Client: What is the target?

Consultant: It is an outer membrane lipoprotein-sorting protein from the Bacteroidota/Chlorobiota group, possibly a single domain of it. The site combines strands, loops and a short helical stretch.

Client: I have these two sequences.

Target: MINTFKKYIVFVLIIFSANVIAQDIDPIIVLDSAQNKLKNVKSYTADAEIDVDVDFLKMKPRQAKISYIYPNKLDIDTKGFAMIPKYGFRPFMKTINSLDNRAVFTGMEEINGHNCYILTLLPREDSKVVMLKLWIRTEDYLIQRSETFTRHSGSFLIDSFYEDKILPSKMIFQFETKGINMPWKLIGNTIEVDKSKLNDEELKSGTVTIKFTNYSIVYD

Starting minibinder: FDFFEFVMPKDKSDEELKKAFEKAIDILEEVYKDSKDEKKKETVKNLRKNIDTPEAYEEIFDALQEASEEDSPLLQILLYAILSQ

Here is the predicted structure of the unmutated complex.
């Protein structure tokens, strides 16, 4: 009777531990799998709409034509200046690999219906980045979310949305930051801004949304 | 590790680029005026030296991009807004 109850508890713990063992994940393998998936993109072209929505700036969306060739050749054709995320337009980024030797598996999370591994990357003590978190989809190793915490400049979060491709249909960058010793008087005299927001003491927040359409993707 | 990069337009004349770069350099000079980092101040001087040389505009643009890679995306956004005038 007691042995039967202990066997049931052990069996339940083994079943629960099998779920935990299935989640006992080597972060190096997960990170490498995500990056290797993106290495298969030989080239792509796409249209992009870039919408910068910062609480003190009045900016119009930009239209761009994107041409990428592995591993790092990127040509962007815009009218006027544009600001784009470094992450996401180049599917393969060596920069993330430079942090992989300090990666830790820190849990699981469902984001927008996708189960994700959570990897925490801890840069060296002298880095300006304190911590990088990656949410990598368990089914296909696509990066669903990233979050970067900096020592002095605030944090930013990137959400990626995929349809039927391994490249995103939309990326949303969210950030909060503040300036230190920014020349707010000169800035306010130079650009059209909400002058009530021009100070070092308020957190500034914003969102950059990029929508990708008309993909043409060449795989290896 | 930084958020953004700037994209130089293909539809702007050298004179339009010069005006945009002059405004961005003015902001950057003011940001750096009290800096202990003499390399940052030297960067501003080199940018101004090259402003009348259209062949150097790609180099100026790259240097503005590198300077905007401080720990704050705010400087990147402000330089972008100024360049986009």
């Amino acid at each position: 009777m007691i042995n039967t109850f202990k066997k049931y508890i052990v069996f339940v713990l083994i079943i629960f531990s099998a779920n935990v063992i299935a989640q006992d994940i080597d972060p190096i393998i997960v990170l490498d799998s995500a990056q290797n998936k993106l290495k298969n993109v030989k080239s792509y072209t796409a249209d992009a709409e870039i919408d910068v929505d910062v609480d003190f700036l009045k900016m119009k969306p930009r239209q761009a034509k994107i041409s990428y060739i592995y591993p790092n050749k990127l040509d962007i054709d815009t009218k006027g200046f544009a600001m784009i995320p470094k992450y996401g337009f180049r599917p393969f980024m060596k920069t993330i690999n430079s942090l992989d030797n300090r990666a830790v598996f820190t849990g699981m999370e469902e984001i927008n219906g996708h189960n994700c591994y959570i990897l925490t990357l801890l840069p060296r003590e002298d880095s300006k980045v304190v911590m990088l978190k990656l949410w990598i989809r368990t089914e296909d190793y696509l990066i669903q979310r990233s979050e970067t915490f900096t020592r002095h400049s605030g944090s930013f979060l990137i959400d990626s949305f995929y349809e039927d491709k391994i490249l995103p249909s939309k990326m949303i960058f969210q950030f909060e930051t503040k300036g230190i010793n920014m020349p707010w008087k000169l800035i306010g005299n130079t650009i059209e801004v909400d002058k009530s927001k021009l100070n070092d003491e308020e957190l500034k927040s914003g969102t950059v949304t990029i929508k990708f359409t008309n993909y043409s993707i060449v795989y290896d | 590790f930084d958020f953004f990069e700037f994209v130089m337009p293909k539809d702007k004349s050298d004179e339009e680029l010069k005006k945009a770069f002059e405004k961005a350099i003015d902001i950057l000079e003011e940001v750096y005026k009290d800096s202990k980092d003499e390399k940052k101040k030297e960067t501003v001087k080199n940018l101004r030296k090259n402003i009348d040389t259209p062949e150097a505009y790609e180099e100026i643009f790259d240097a503005l991009q590198e300077a905007s890679e401080e720990d704050s995306p705010l400087l990147q956004i402000l330089l972008y807004a100024i360049l986009s005038q």

How does the binder sit?

Consultant: Its short strand pairs with the target's backbone around Ala82 and Ile84, while its first and fourth helices lie against largely nonpolar surface. All structures and binding effects here are computed, not measured. The starting design is the baseline until a variant improves on it.

Client: What about E5D with I77V? Binder Glu5, in the strand, pairs with target Ile84 and touches Lys86. Binder Ile77, in the fourth helix, rests on target Val54 and Phe175.

Consultant: The pair is computed to be neutral, so the baseline stays. Asp5 keeps the backbone hydrogen bond and adds a salt bridge to target Lys86, while Val77 keeps the same partners. Both shorter side chains seem adequate.

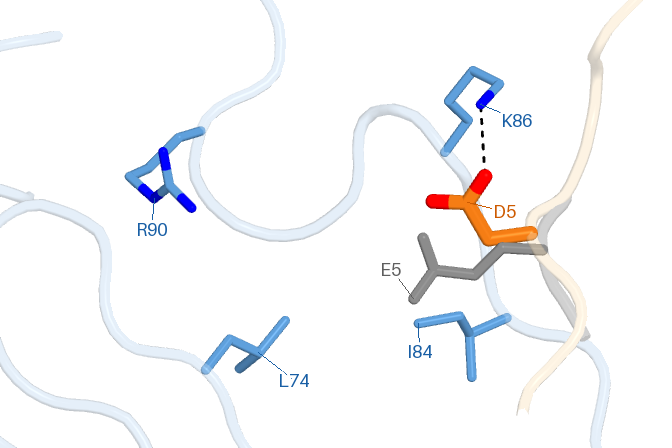
E5D beside target Ile84, Lys86 and Arg90, with the old side chain gray, the new one orange and target residues blue. Dashes in these pictures mark polar contacts in a single prediction; the text counts only contacts that most of the models share.

Client: And V7T with I27F? The binder's strand residue Val7 contacts target Ile76, Ala82 and Ile84, and its first-helix Ile27 meets target Leu186 and Ile187.

Consultant: Again the computed effect is neutral, and neither is kept. Thr7 preserves the strand pairing but trades some packing for hydrogen bonds to target Thr78 and Ala82. Phe27 exchanges target Leu186 for Pro183. Gains and losses may roughly cancel.

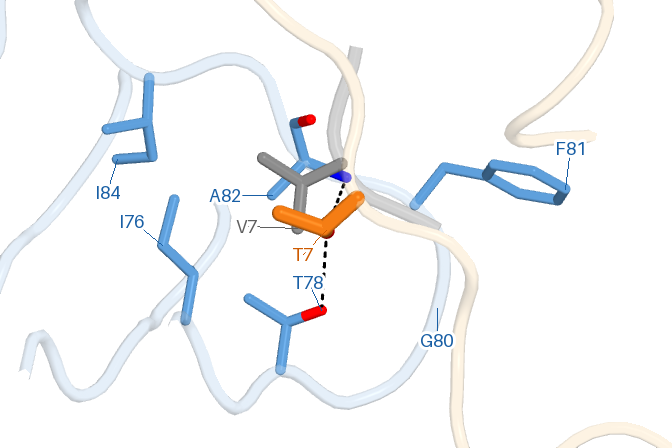
V7T among target Ile76, Thr78, Ala82 and Ile84.

Client: Suppose we make F3Y and Y80P. Binder Phe3, in the opening loop, lies against target Phe156 and Phe175. Binder Tyr80, in the fourth helix, covers target Met59 and Phe81 through Met83.

Consultant: That is computed to be unfavorable. Tyr3 hydrogen-bonds to target Thr148 but leaves Phe175, and Pro80 no longer reaches target Met59. Proline removes a large ring and lacks the amide hydrogen a helix needs, making it a likely culprit, though Tyr3 may contribute.

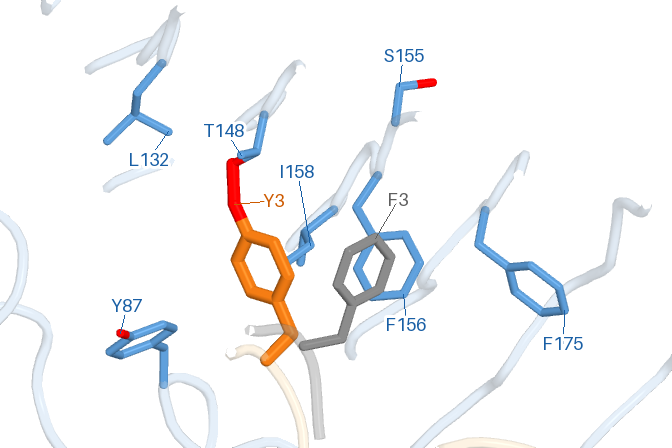
F3Y with target Tyr87, Thr148, Phe156 and Phe175.

Client: Near the end of that helix, binder Ile82 touches target Thr190 and Ile191, and binder Leu83 touches target Phe81. What do I82P and L83Q do?

Consultant: Together they are computed to be unfavorable, and the binder shifts position. Pro82 now meets target Trp184, while Gln83 only grazes target Lys185 and Lys195. A distorted helix, lost nonpolar contact or both could be responsible.

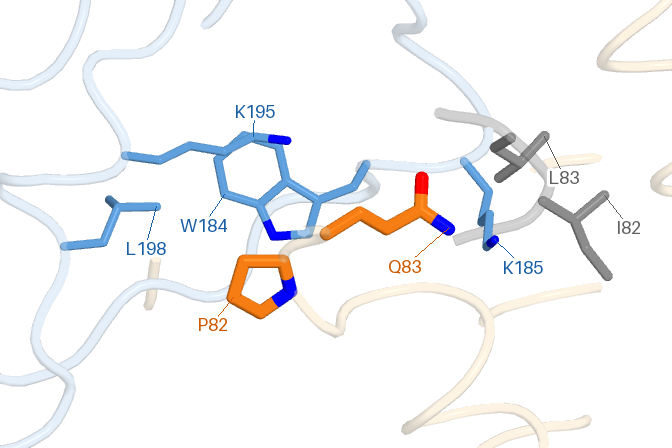
I82P and L83Q near target Trp184, Lys185 and Lys195, with the old binder overlaid on the new pose.

Client: What if E5D, beside target Lys86, comes with L78K? Binder Leu78 sits in the fourth helix against target Phe56, Trp184 and Ile187.

Consultant: This variant is computed to be unfavorable. Asp5 forms its salt bridge again, but Lys78 finds no stable partner, and neighboring binder residues lose contacts too. Since E5D was tolerated earlier, the likelier cause is a charge facing a hydrophobic patch.

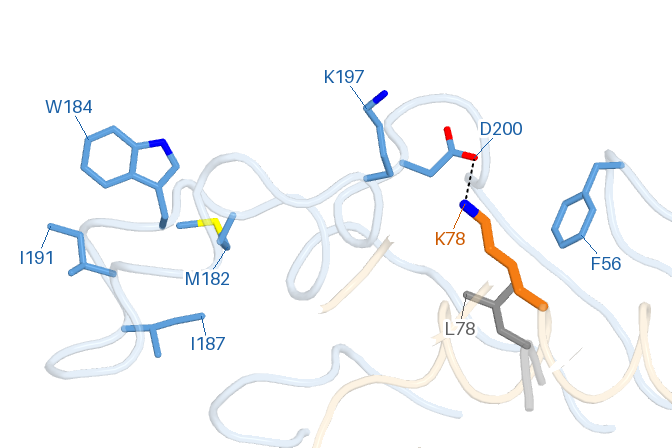
L78K with target Phe56, Trp184 and Ile187.

Client: How about F61W and P73H? Binder Phe61, in the third helix, touches target Phe81, and binder Pro73, at the start of the fourth, touches target Thr177.

Consultant: The computed result is unfavorable. Trp61 still meets target Phe81, but binder Phe21 loses it. His73 contacts target Phe175 and hydrogen-bonds to the Ser153 backbone. Tryptophan may crowd its neighbors, or the helix may start better with proline; the two can't be separated.

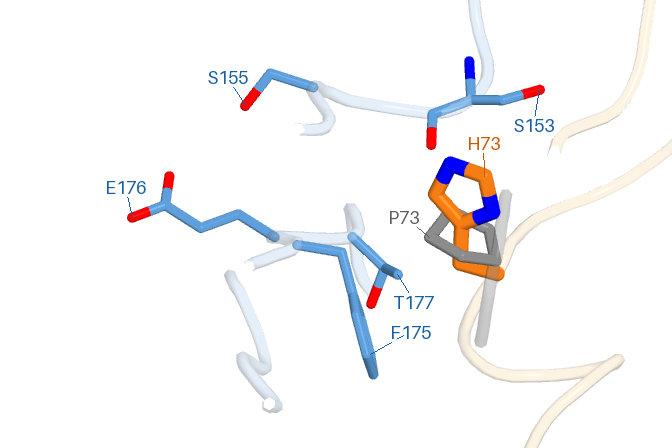
P73H near target Ser153, Phe175 and Thr177.

Client: Take E5I with L74R. Binder Glu5 lies along target Ile84 and Lys86, and binder Leu74, in the fourth helix, meets target Phe56, Trp184 and Lys204.

Consultant: Those changes are computed to be unfavorable. Ile5 keeps the old contacts, but Arg74 touches only target Thr177, and binder Leu78 also loses target Phe56 and Trp184. Arginine probably disrupts a cluster that the two leucines share.

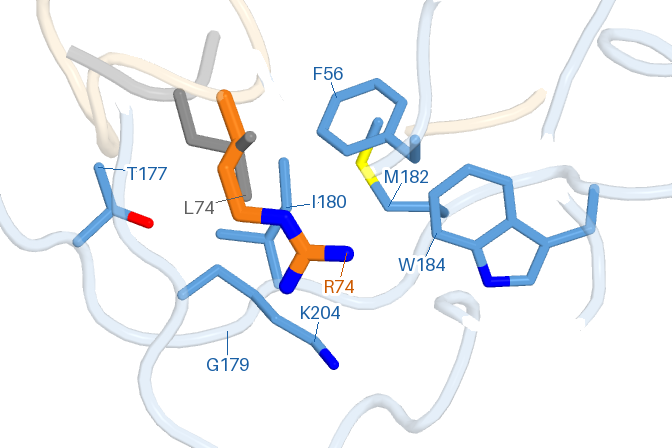
L74R with target Phe56, Thr177, Trp184 and Lys204.

Client: And E69D with L78I? The binder's loop residue Glu69 forms a salt bridge with target Lys86, and its Leu78 has that Phe56, Trp184 and Ile187 patch.

Consultant: They are computed to make no real difference, so the baseline stands. Asp69 retains the bridge and Ile78 retains the patch. Set beside Lys78, this suggests that nonpolar character matters more there than exact shape.

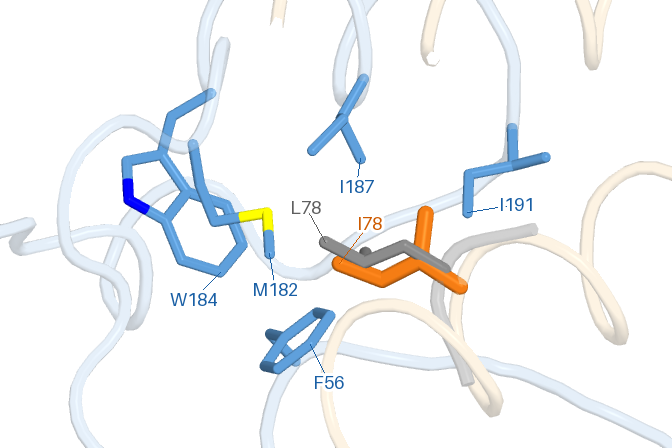
L78I against target Phe56, Trp184 and Ile187.

Client: Within the binder's strand, Glu5 pairs with target Ile84 and Phe6 leans on target Met83. What happens with E5P and F6M?

Consultant: The computed outcome is neutral, and neither carries forward. Pro5 keeps a backbone bond to target Ile84, while Met6 only brushes target Ala82 and Met83. Binder Asp2 and Phe3 lose their bonds to target Lys86, but binder Phe4 gains packing on target Met171 and Ile210, which may compensate.

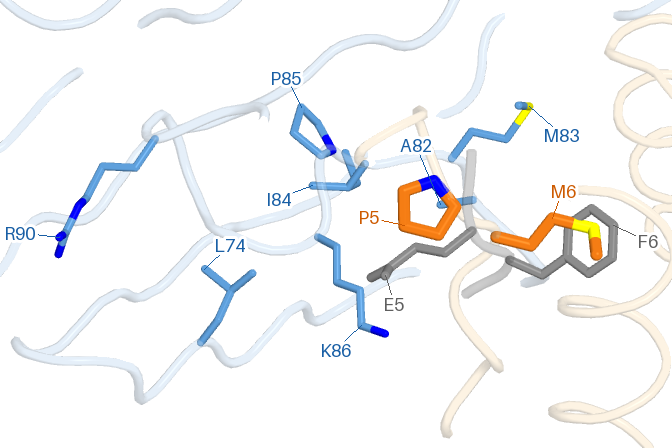
E5P and F6M along target Ala82 through Lys86.

Client: Consider M8L and I27V. Binder Met8, just past the strand, hardly reaches target Phe81, and binder Ile27 touches target Leu186 and Ile187.

Consultant: This pair is computed to be favorable, and both changes enter the baseline. Leu8 packs against target Phe81, while Val27 keeps only target Leu186. A branched side chain fitting the exposed ring is a plausible explanation, but neither change appears alone.

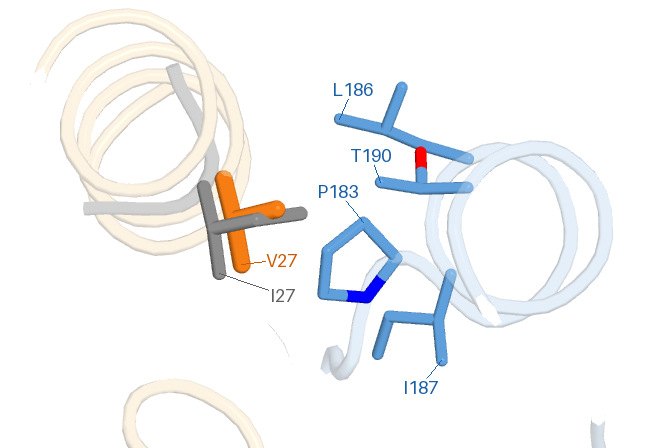
I27V beside target Pro183, Leu186, Ile187 and Thr190.

Client: From there, what about P9H and Q85I? The binder's loop residue Pro9 rests on target Gly80 and Phe81. Its terminal Gln85 touches target Ile191 and hydrogen-bonds to the Thr190 backbone.

Consultant: They are computed to be strongly unfavorable. His9 keeps only target Gly80, binder Ala20 also loses target Phe81, and Ile85 cannot make glutamine's side-chain hydrogen bond. Looser packing around the ring could explain it, as could the missing bond.

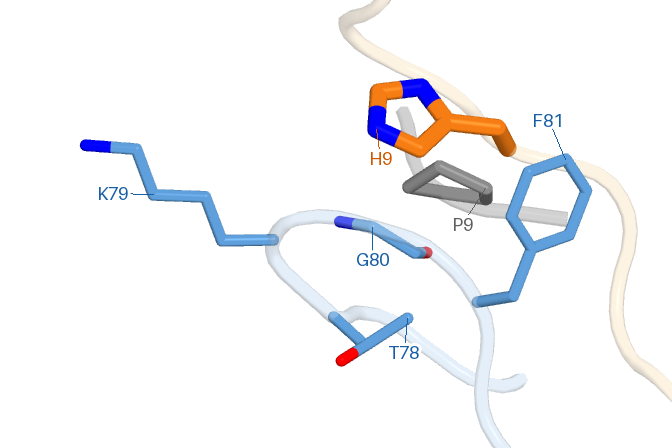
P9H by target Thr78 through Phe81.

Client: And P9Y with P73A? Binder Pro9 has the same partners, and binder Pro73 now touches target Ser153 and Thr177.

Consultant: Here too the computed effect is highly unfavorable. Tyr9 scarcely contacts target Gly80 and Phe81, and Ala73 moves to target Phe175. Proline restricts the backbone, so either replacement may loosen a shape that suits the target.

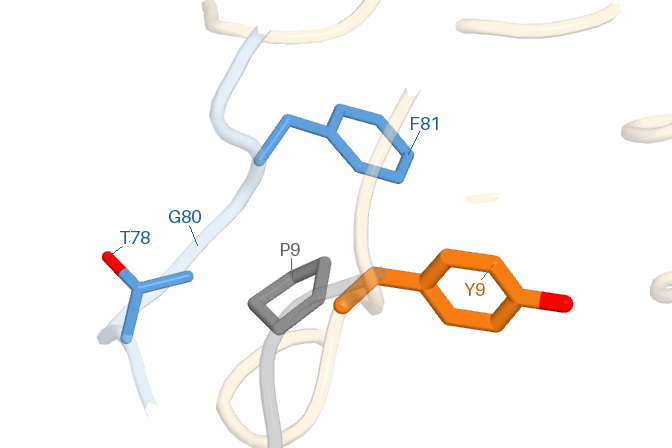
P9Y near target Thr78, Gly80 and Phe81.

Client: What of F3L with E5I? In this baseline, binder Phe3 meets target Thr150, Ser155, Phe156, Phe173 and Phe175, and binder Glu5 pairs with target Ile84 and touches Lys86.

Consultant: The combination is computed to be unfavorable. Both backbone bonds survive, but Leu3 packs only against target Phe156 and Phe173. Leucine probably underfills this aromatic pocket, though losing the acid near target Lys86 may also count.

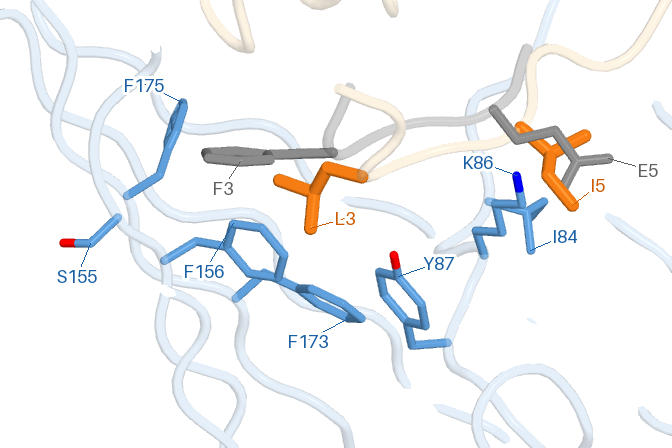
F3L and E5I with target Ile84, Lys86, Phe156, Phe173 and Phe175.

Client: Binder Leu17, in the first helix, touches target Phe81, and binder Ala81, in the fourth, touches target Leu57. How do L17F and A81I fare?

Consultant: They are computed to be unfavorable by a wide margin. Phe17 stays on target Phe81 and Ile81 adds target Met59 and Ile191, yet binder Asp11 loses target Lys79 and Gly80. The extra bulk may wedge tightly fitted surfaces apart, at either position.

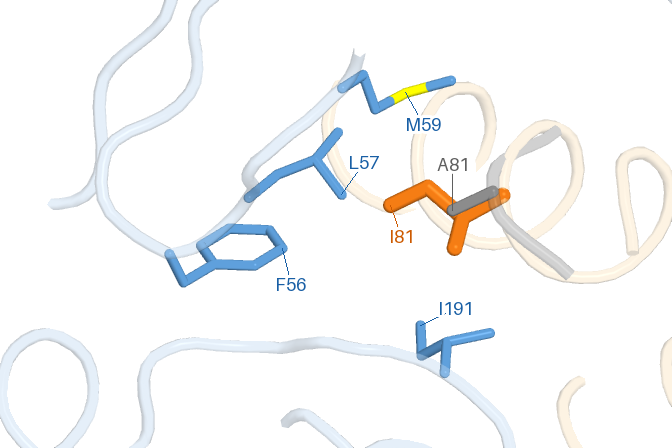
A81I among target Phe56, Leu57, Met59 and Ile191.

Client: Suppose P9E comes with E69I, replacing the binder's proline on target Gly80 and Phe81 and its salt-bridge partner for target Lys86.

Consultant: That is computed to be very unfavorable. No reliable bound arrangement emerges, so new contacts can't be described. Losing the loop's rigidity and a charge pair together may be too much.

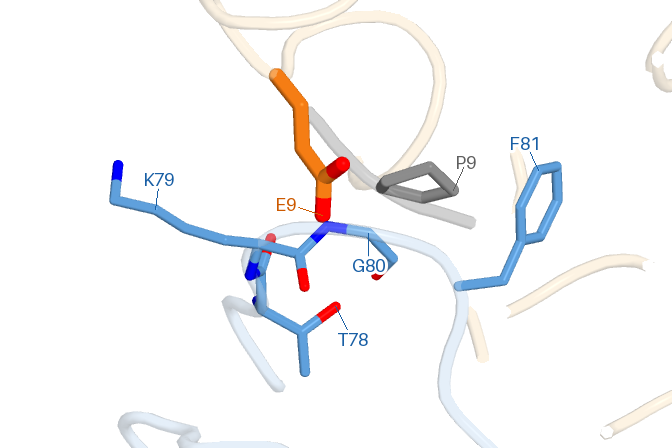
P9E near target Thr78 through Phe81, with the variant overlaid on the baseline's pose.

Client: What about F3L with P9K? Binder Phe3 occupies the pocket around target Phe156, and binder Pro9 lies on target Gly80 and Phe81.

Consultant: The computed effect is sharply unfavorable. Leu3 packs only on target Phe156. Lys9 gains a salt bridge to target Asp77 and a backbone bond to Gly80, but leaves Phe81, while binder Lys10 loses its bridge to target Asp75. Every Pro9 replacement does this poorly, so the proline probably matters, although each comes with another change.

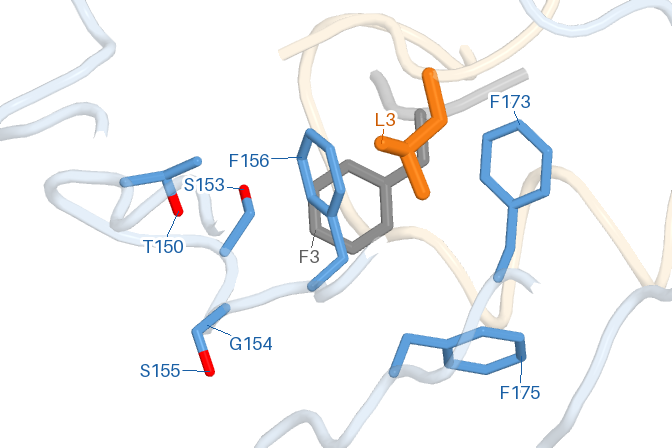
F3L with target Thr150, Phe156, Phe173 and Phe175.

Client: And F6I with D26K? Binder Phe6 leans on target Met83, and binder Asp26, in the first helix, only skims target Leu186.

Consultant: These are computed to be favorable, and both join the baseline. Ile6 and Lys26 hardly contact the target. Elsewhere, binder Glu70 gains a salt bridge to target Lys128 and binder Gln85 bonds to the target's Glu192 backbone, while some packing on target Phe81 is lost. The contacts don't clearly explain the gain; isoleucine's preference for strands and lysine's for helices may help.

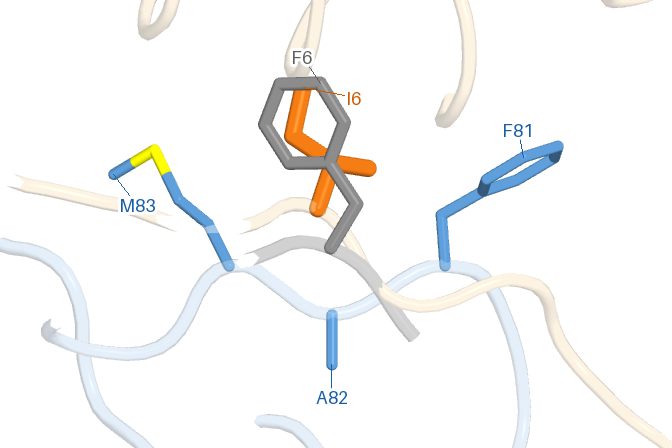
F6I beside target Phe81, Ala82 and Met83.

Client: What do F3Y and F4D do? Binder Phe3 now spans target Ser153 through Phe156, plus Phe173 and Phe175. Binder Phe4, in the strand, meets target Met83, Ile84, Phe173, Phe175 and Val208.

Consultant: They are computed to be heavily unfavorable. Tyr3 turns toward target Val129 and Thr148, Asp4 keeps only target Met83, and neither reaches target Phe173 or Phe175. A charge in this hydrophobic pocket is probably costly, and the tyrosine may add to the loss.

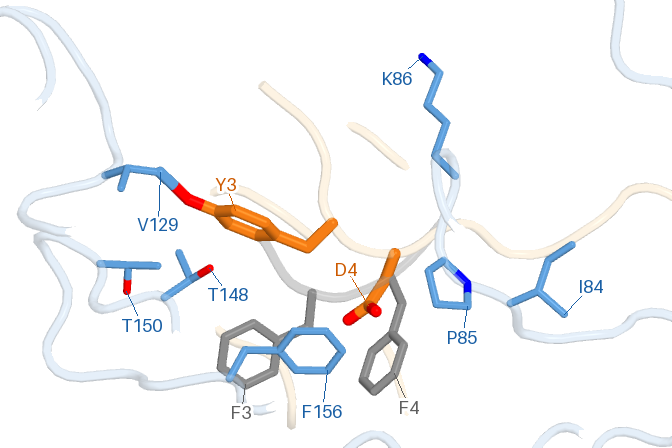
F3Y and F4D near target Ile84, Val129, Thr148 and Phe156, with the old binder overlaid on the new pose.

Client: Which design comes out best?

Consultant: The one carrying F6I, M8L, D26K and I27V. It is predicted to bind far better than the start, with a confidently modelled interface.

Final sequence: FDFFEIVLPKDKSDEELKKAFEKAIKVLEEVYKDSKDEKKKETVKNLRKNIDTPEAYEEIFDALQEASEEDSPLLQILLYAILSQ

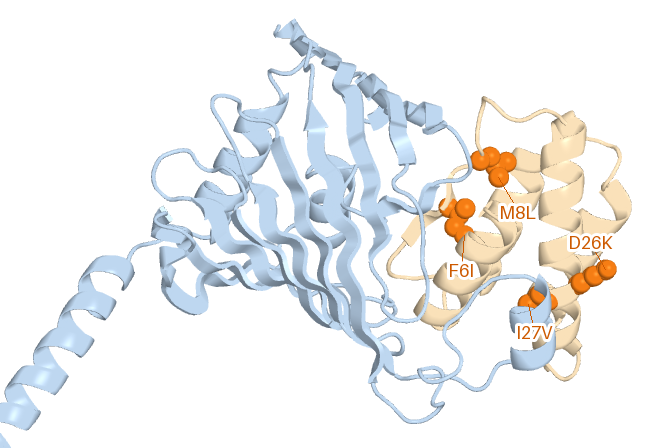
The whole final complex, with the target pale blue, the binder pale orange and the changed side chains as orange spheres.

Client: So what does this target want from a binder?

Consultant: The predictions favor a short strand paired with the target's Ala82 to Lys86 backbone, with phenylalanines at binder positions 3 and 4 filling the pocket around target Phe156, Phe173 and Phe175. They favor surrounding target Phe81 with binder Leu8, Pro9, Leu17 and Tyr80. On the binder's fourth helix, they favor nonpolar side chains at 74 and 78 against target Phe56 and Trp184, proline at 73 and a small residue at 81. An acid at binder position 69 suits target Lys86, and binder positions 5, 6 and 27 accept some variety.

Because changes come in pairs, individual effects remain inferred. Still, the predictions argue against charges at binder positions 4, 74 and 78, replacing Pro9, prolines late in the fourth helix, and extra bulk at 17, 61 or 81. New polar bonds do not appear to make up for lost hydrophobic packing in the main pockets.